Side-chain changes in a minibinder against the tail terminator

The target is a tail terminator protein, and the sequence used here may represent just one of its domains. The site of interest is a face made mostly of beta strands, with loops and a helix at its edges.

Target sequence: MTTDPILFPDPQRATRDALRATLPAYGIDADVTMSRPSHTPGVPLARPHIRVRTGTPTRDTPASASALVRLTVFDRDEGAAMALAAKVEAILLAEASSSDVRSFGPVSGPVPGTDQDTGEPIALVTVQARLRPRHLRKE

The starting design is a helical minibinder of 69 residues: NGDESSEELAEMARRGDPRALEMARNIMADTEYAGLLERAARRNGVPLSRSMSPRDYFLALYELFRRRQ

Backbone model:
Amino acid sequence: MTTDPILFPDPQRATRDALRATLPAYGIDADVTMSRPSHTPGVPLARPHIRVRTGTPTRDTPASASALVRLTVFDRDEGAAMALAAKVEAILLAEASSSDVRSFGPVSGPVPGTDQDTGEPIALVTVQARLRPRHLRKE
Amino acid sequence: NGDESSEELAEMARRGDPRALEMARNIMADTEYAGLLERAARRNGVPLSRSMSPRDYFLALYELFRRRQ
Repeated sequence: MTTDPILFPDPQRATRDALRATLPAYGIDADVTMSRPSHTPGVPLARPHIRVRTGTPTRDTPASASALVRLTVFDRDEGAAMALAAKVEAILLAEASSSDVRSFGPVSGPVPGTDQDTGEPIALVTVQARLRPRHLRKE
Repeated sequence: NGDESSEELAEMARRGDPRALEMARNIMADTEYAGLLERAARRNGVPLSRSMSPRDYFLALYELFRRRQ
């Protein structure tokens, strides 16, 4: 058993999917993607947008791995972005599990910023995803 | 594992704990995201730069978080 190769899920897709599945229950109507919002110059952002990016997973032990999750929250103003980011962080930290992620841990709470290319207000949150292992077995 | 608060992670980084230092390296590796953090730090008077050691980077990031409104 302990000699099986161990595979971990894609943390970026797993986190995106976890947020998409959980945010509606809290009344949060936001786009959750792995890319920047689609935005026409001169047109206000129609919906809040949460961009999920992760780093390469690292192993904490032979049978456990984690990945840093970088959340960029876009909203109509800095206060709205910060408020949404705080809710998103709280929801991730409170969620117990999914099929791919055992839990999320805090790294850096929301900090306000501005998107350099567009001038849009953003909030930046960093959390850690603790991934569920999958064992590969020989026949 | 991963149950540490931001303050506890900063303490681990201060002591040179490899887990906290690896987190810092991972944050620093995404140049777009690190750039956004560094601009946010400048707004708040916190020196944050990818030229820092991972230890100093993480401690600066914690200070930025602590100073947020």

All structures and changes in binding described here come from computation, and none is measured in the lab. Each step mutates the incumbent, meaning the best design so far, and is compared with it. The first incumbent is the starting design, which cannot be placed on the target with confidence.

1. The F58D variant's predicted binding underperforms the incumbent's. An aromatic side chain in the binder's fourth helix gives way to a small, charged one. Neither design has a reliable position on the target, so contacts cannot explain the decline, and the mutation is dropped.

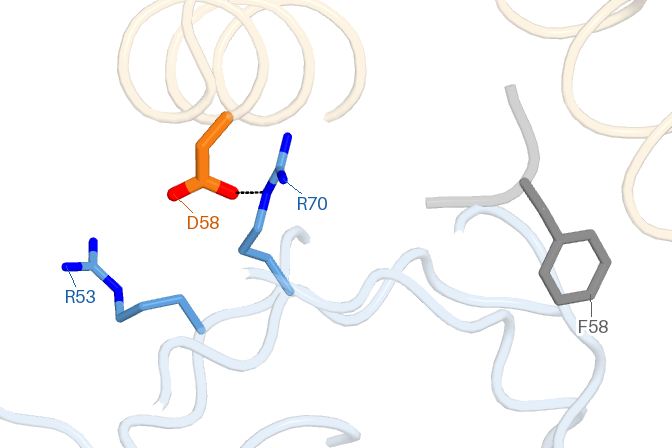
F58D near target R53 and R70, with the old binder laid onto the new pose; in the close-ups, the old side chain is gray, the new one orange and the target's residues blue. In every panel, a dashed line is a polar contact in that particular model; some don't hold up in repeat predictions, and the text doesn't count them.

2. G2R with Y33F is likely a setback for predicted binding. The first mutation puts a long, positive side chain in the binder's N-terminal loop, and the second removes a hydroxyl from helix 3. The placement remains uncertain, and neither mutation can be blamed separately. The starting design stays.

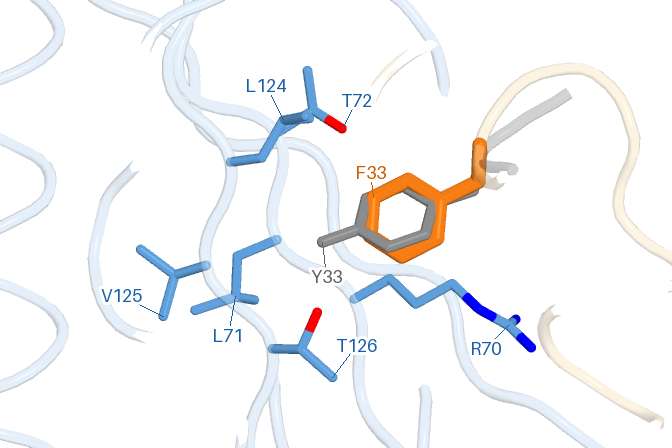
Y33F with target R70, L71, T72, L124, V125 and T126.

3. The short version for D3F with M23V: much better predicted binding. The binder now takes a definite position. Its F3, in the N-terminal loop, rests against target S103, F104, G105, Q128 and R130, while V23 in helix 2 meets target V107. A phenyl ring can cover more surface than aspartate and is easier to strip of water, which may help, although this step cannot divide the credit. Both mutations are carried forward.

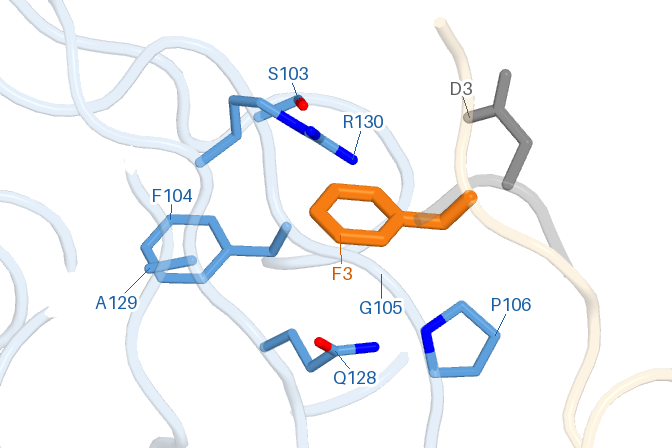
D3F with target S103 through P106 and Q128 through R130.

4. The R68D variant, built from the new incumbent, is predicted to be by far the weaker binder. Binder R68, near the end of helix 4, forms a salt bridge with target E78 and lies against P112. With aspartate there, the complex is no longer well defined. Repulsion from E78 is a plausible cause, and the mutation is discarded.

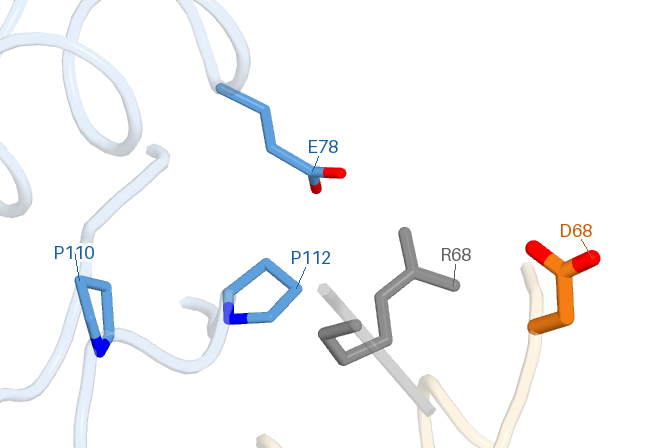
R68D laid onto the earlier design's pose, with target E78, P110 and P112.

5. The L37E variant's modelled binding falls far short of the incumbent's. L37, in binder helix 3, makes a hydrophobic contact with target L124, whereas the glutamate variant finds no dependable placement. Burying a charge against leucine probably costs hydration without offering a polar partner in return. L37 stays.

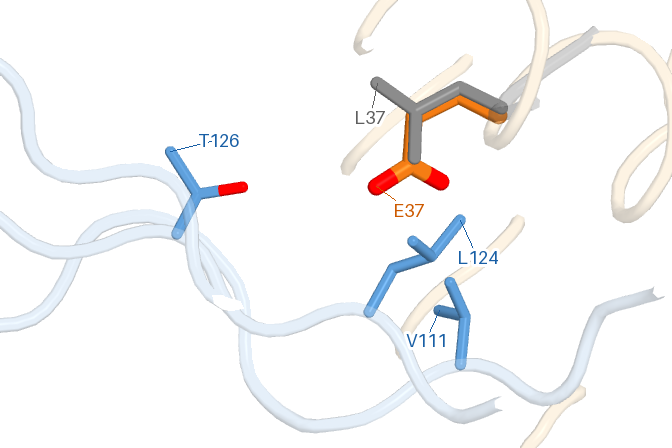
L37E laid onto the earlier design's pose, with target V111, L124 and T126.

6. F58Y with L61A is predicted to be a large setback. Both positions lie in binder helix 4. Where F58 rests on target V107, Y58 hydrogen-bonds to that residue's backbone, and shortening L61 to alanine removes its contact with target S108. Elsewhere, binder V23 loses target V107, binder F3 shifts toward V107, and binder F3 and E4 gain polar bonds to target R130. The new bonds may not repay the lost packing, but the two mutations' effects cannot be separated. Neither is kept.

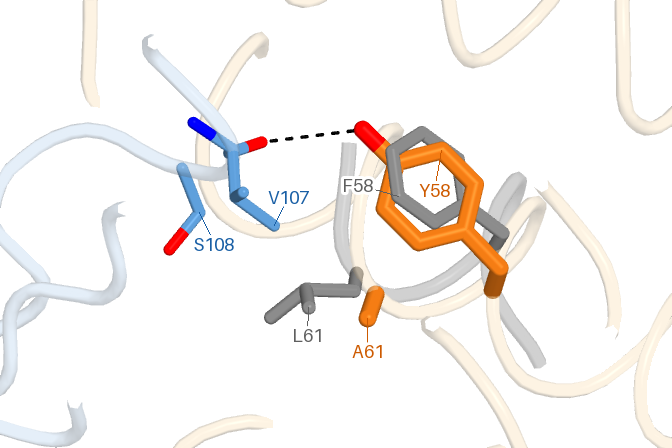
F58Y and L61A with target V107 and S108.

7. The short version for E4V: worse binding is expected. In the binder's N-terminal loop, glutamate and valine alike only graze target P106, so the contacts do not account for the difference. The incumbent keeps E4.

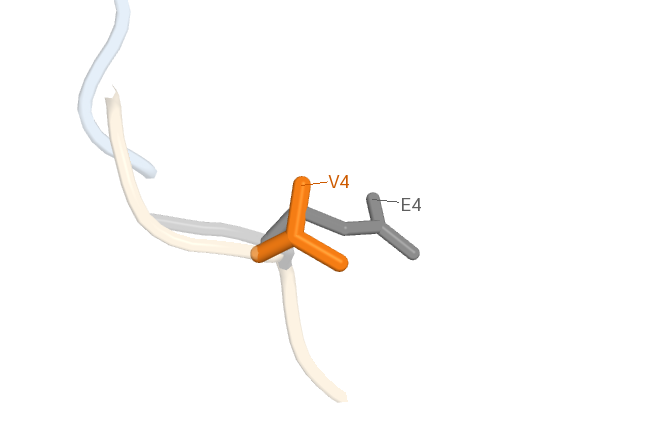
E4V, with no target residue close enough to be drawn.

8. The R68S variant is built from the incumbent and is computed to be the stronger binder. The helix 4 arginine's salt bridge to target E78 and contact with P112 give way to a serine lying against target V111. Binder F3 also loses target F104, G105 and Q128. That salt bridge thus appears dispensable, suggesting that the trouble in step 4 is aspartate's arrival more than arginine's departure. A small, neutral side chain may simply fit this edge better. R68S joins the incumbent.

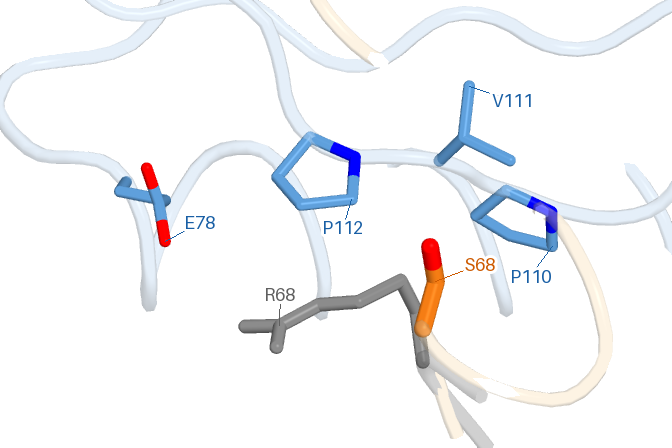
R68S with target E78, P110, V111 and P112.

9. The E32V variant's predicted binding badly underperforms the incumbent's. E32, in binder helix 3, pairs its negative charge with target R51. Valine cannot form this salt bridge, and the variant has no trustworthy position on the target. The charge pair may help to hold the helix in place, and E32 is retained.

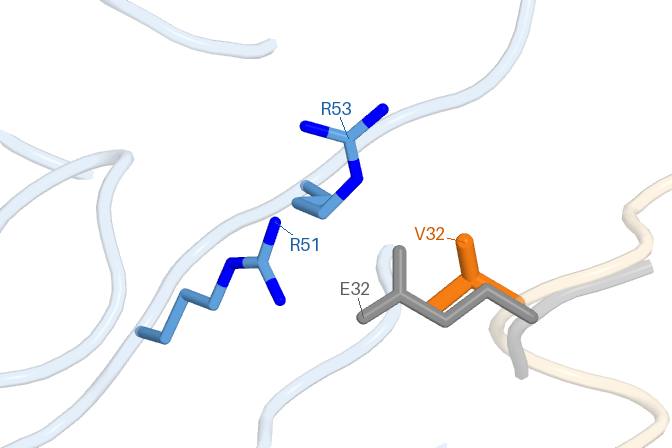
E32V laid onto the earlier design's pose, with target R51 and R53.

10. F65A is likely an improvement in modelled binding. In binder helix 4, the F65 ring presses on target G109, while alanine only skims S108 through V111. Binder F58 and S68 lose their contacts with target V107 and V111, respectively. Meanwhile binder F3 regains target Q128 and makes a backbone hydrogen bond to R130, which also forms a salt bridge with binder E4. Removing the ring may let the binder settle in a way that suits its N-terminal loop. F65A is carried forward.

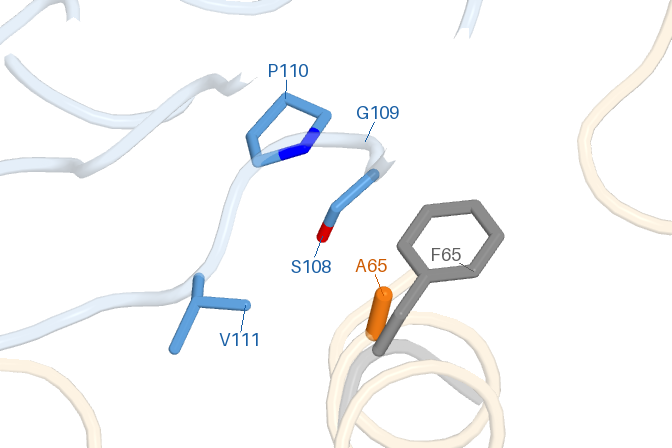
F65A with target S108, G109, P110 and V111.

11. The short version for N44K: likely no change in predicted binding. N44, in binder helix 3, has no consistent partner on the target, and the longer lysine merely brushes target P112. The position seems peripheral, and the incumbent stands.

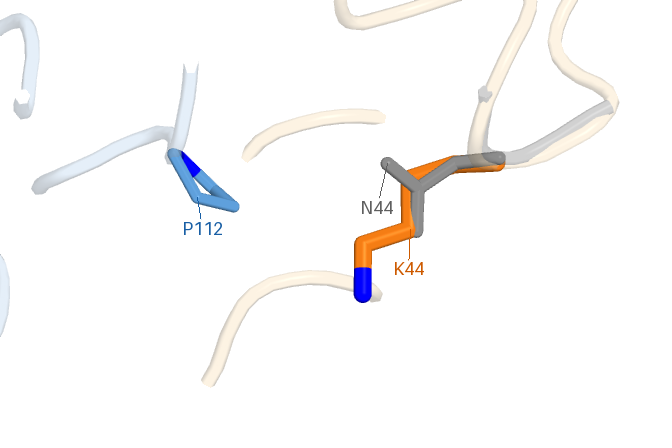
N44K with target P112.

12. The variant combining V23M and N44K is predicted to be neither stronger nor weaker than the incumbent. In binder helix 2, position 23 exchanges target V107 for L68, and K44 in helix 3 now leans on target P112. Binder F3 slides from target P106 and V107 to S103 and F104, while binder G2 takes over the backbone hydrogen bond to R130. Since N44K alone is neutral, restoring methionine seems to cost little. That points to D3F as the main contributor in step 3, although the background has since changed. Neither V23M nor N44K is adopted.

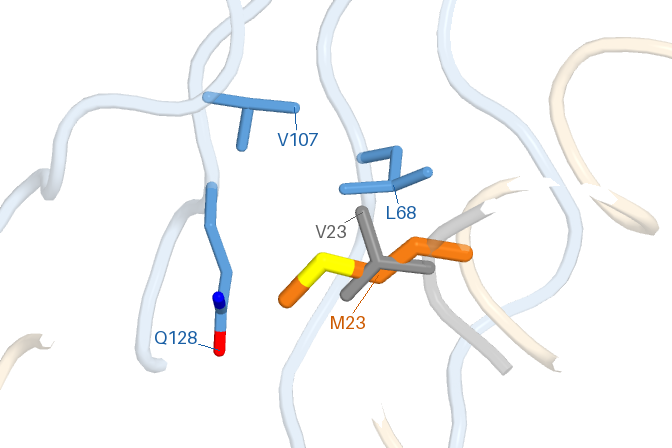
V23M with target L68, V107 and Q128.

13. The E32Q variant's computed binding trails the incumbent's by a wide margin. In the incumbent, this helix 3 glutamate forms salt bridges with both R51 and R53 of the target, whereas glutamine holds no lasting contact. Glutamine keeps nearly the same shape and lacks the charge, so this is a cleaner comparison than E32V. Together they suggest that the negative charge is what matters. E32 stays.

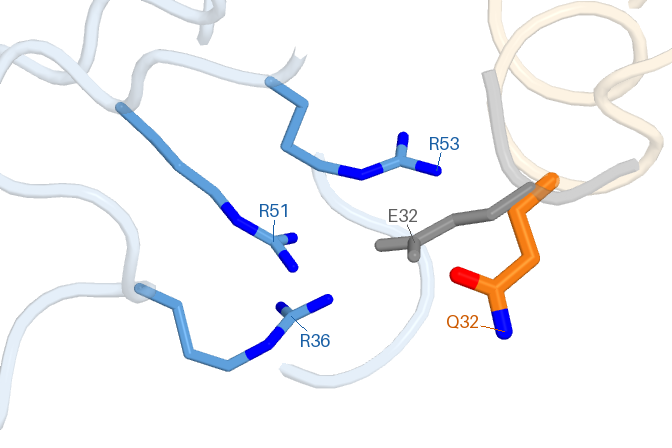
E32Q with target R36, R51 and R53.

14. E4P is likely a wash for predicted binding. The binder's loop loses the salt bridge from E4 to target R130, and proline only just reaches target P106. Binder N1 replaces F3 in the backbone hydrogen bond to R130, and F3 moves from target P106 and V107 to F104 and G105. This rearrangement may compensate, though it is unclear why proline is tolerated here when valine fares worse in an earlier background. The mutation is not kept.

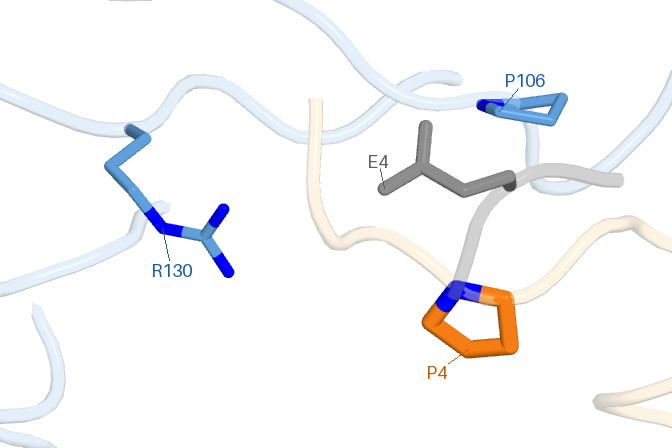
E4P with target P106 and R130.

15. The short version for R43D: about the same binding is expected. R43, in binder helix 3, forms a salt bridge with target E78, while aspartate makes only glancing contact with T114. Binder N1 gains a backbone hydrogen bond to target Q128, and binder S68 comes to rest on P112, perhaps offsetting the loss. Compare step 4, where the same substitution at another partner of E78 is very costly: the effect of a charge reversal depends on its surroundings. The incumbent is unchanged.

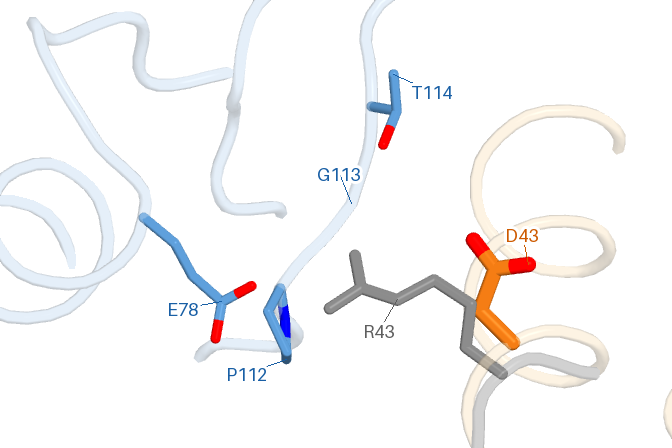
R43D with target E78, P112, G113 and T114.

16. The F3S variant, made from the incumbent, is modelled as much the weaker binder. From the binder's loop, F3 covers target P106, V107 and Q128 and makes a backbone hydrogen bond to R130. Serine sustains none of this, and renewed contact between binder F58 and target V107 does not make up for it. With steps 3 and 12, this suggests that a large nonpolar side chain anchors the loop in a way that serine and aspartate cannot. F3 stays.

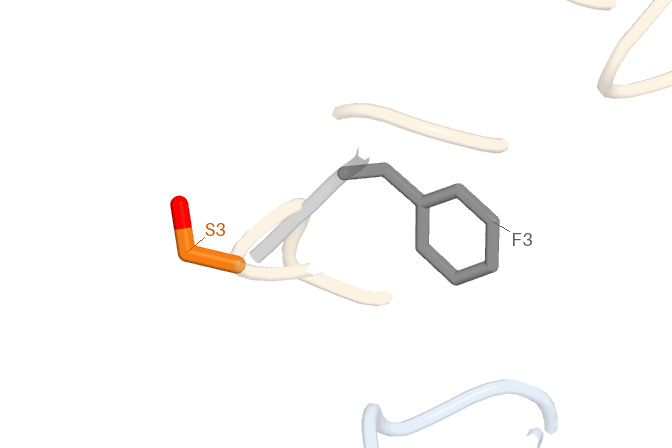
F3S with the old binder laid onto the new pose and no target residue close enough to be drawn.

The best design overall is the one from step 10, carrying D3F, M23V, F65A and R68S. Its predicted binding is far better than the starting design's, and its interface is modelled with confidence.

Final sequence: NGFESSEELAEMARRGDPRALEVARNIMADTEYAGLLERAARRNGVPLSRSMSPRDYFLALYELARRSQ

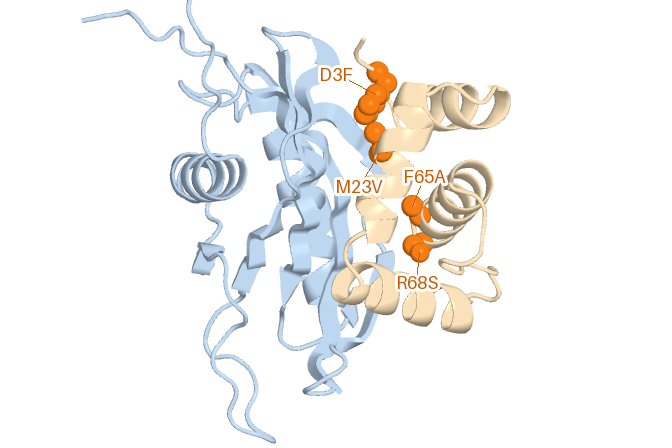
The whole final complex, with the target pale blue, the binder pale orange and the side chains that differ from the start as orange spheres.

Against this target, the predictions favor three features most clearly: an aromatic side chain at binder position 3 beside target P106, V107 and Q128, a negative charge at position 32 facing target R51 and R53, and a hydrophobic side chain at position 37 against target L124. They also favor keeping binder F58 and L61, though the clearest evidence comes from changing both together. Binder D30 pairs with target R53 and R70, and binder Y33 hydrogen-bonds to target V125 and T126, but neither is tested alone.

Toward the end of binder helix 4, the predictions favor small, uncharged residues: alanine at 65 and serine at 68. Positions 23, 43 and 44 tolerate the alternatives tried, and position 4 gives mixed results. The choices they weigh against are a small polar residue at 3, valine at 4, loss of the charge at 32, an acidic side chain at 37, 58 or 68, and a bulky ring at 65.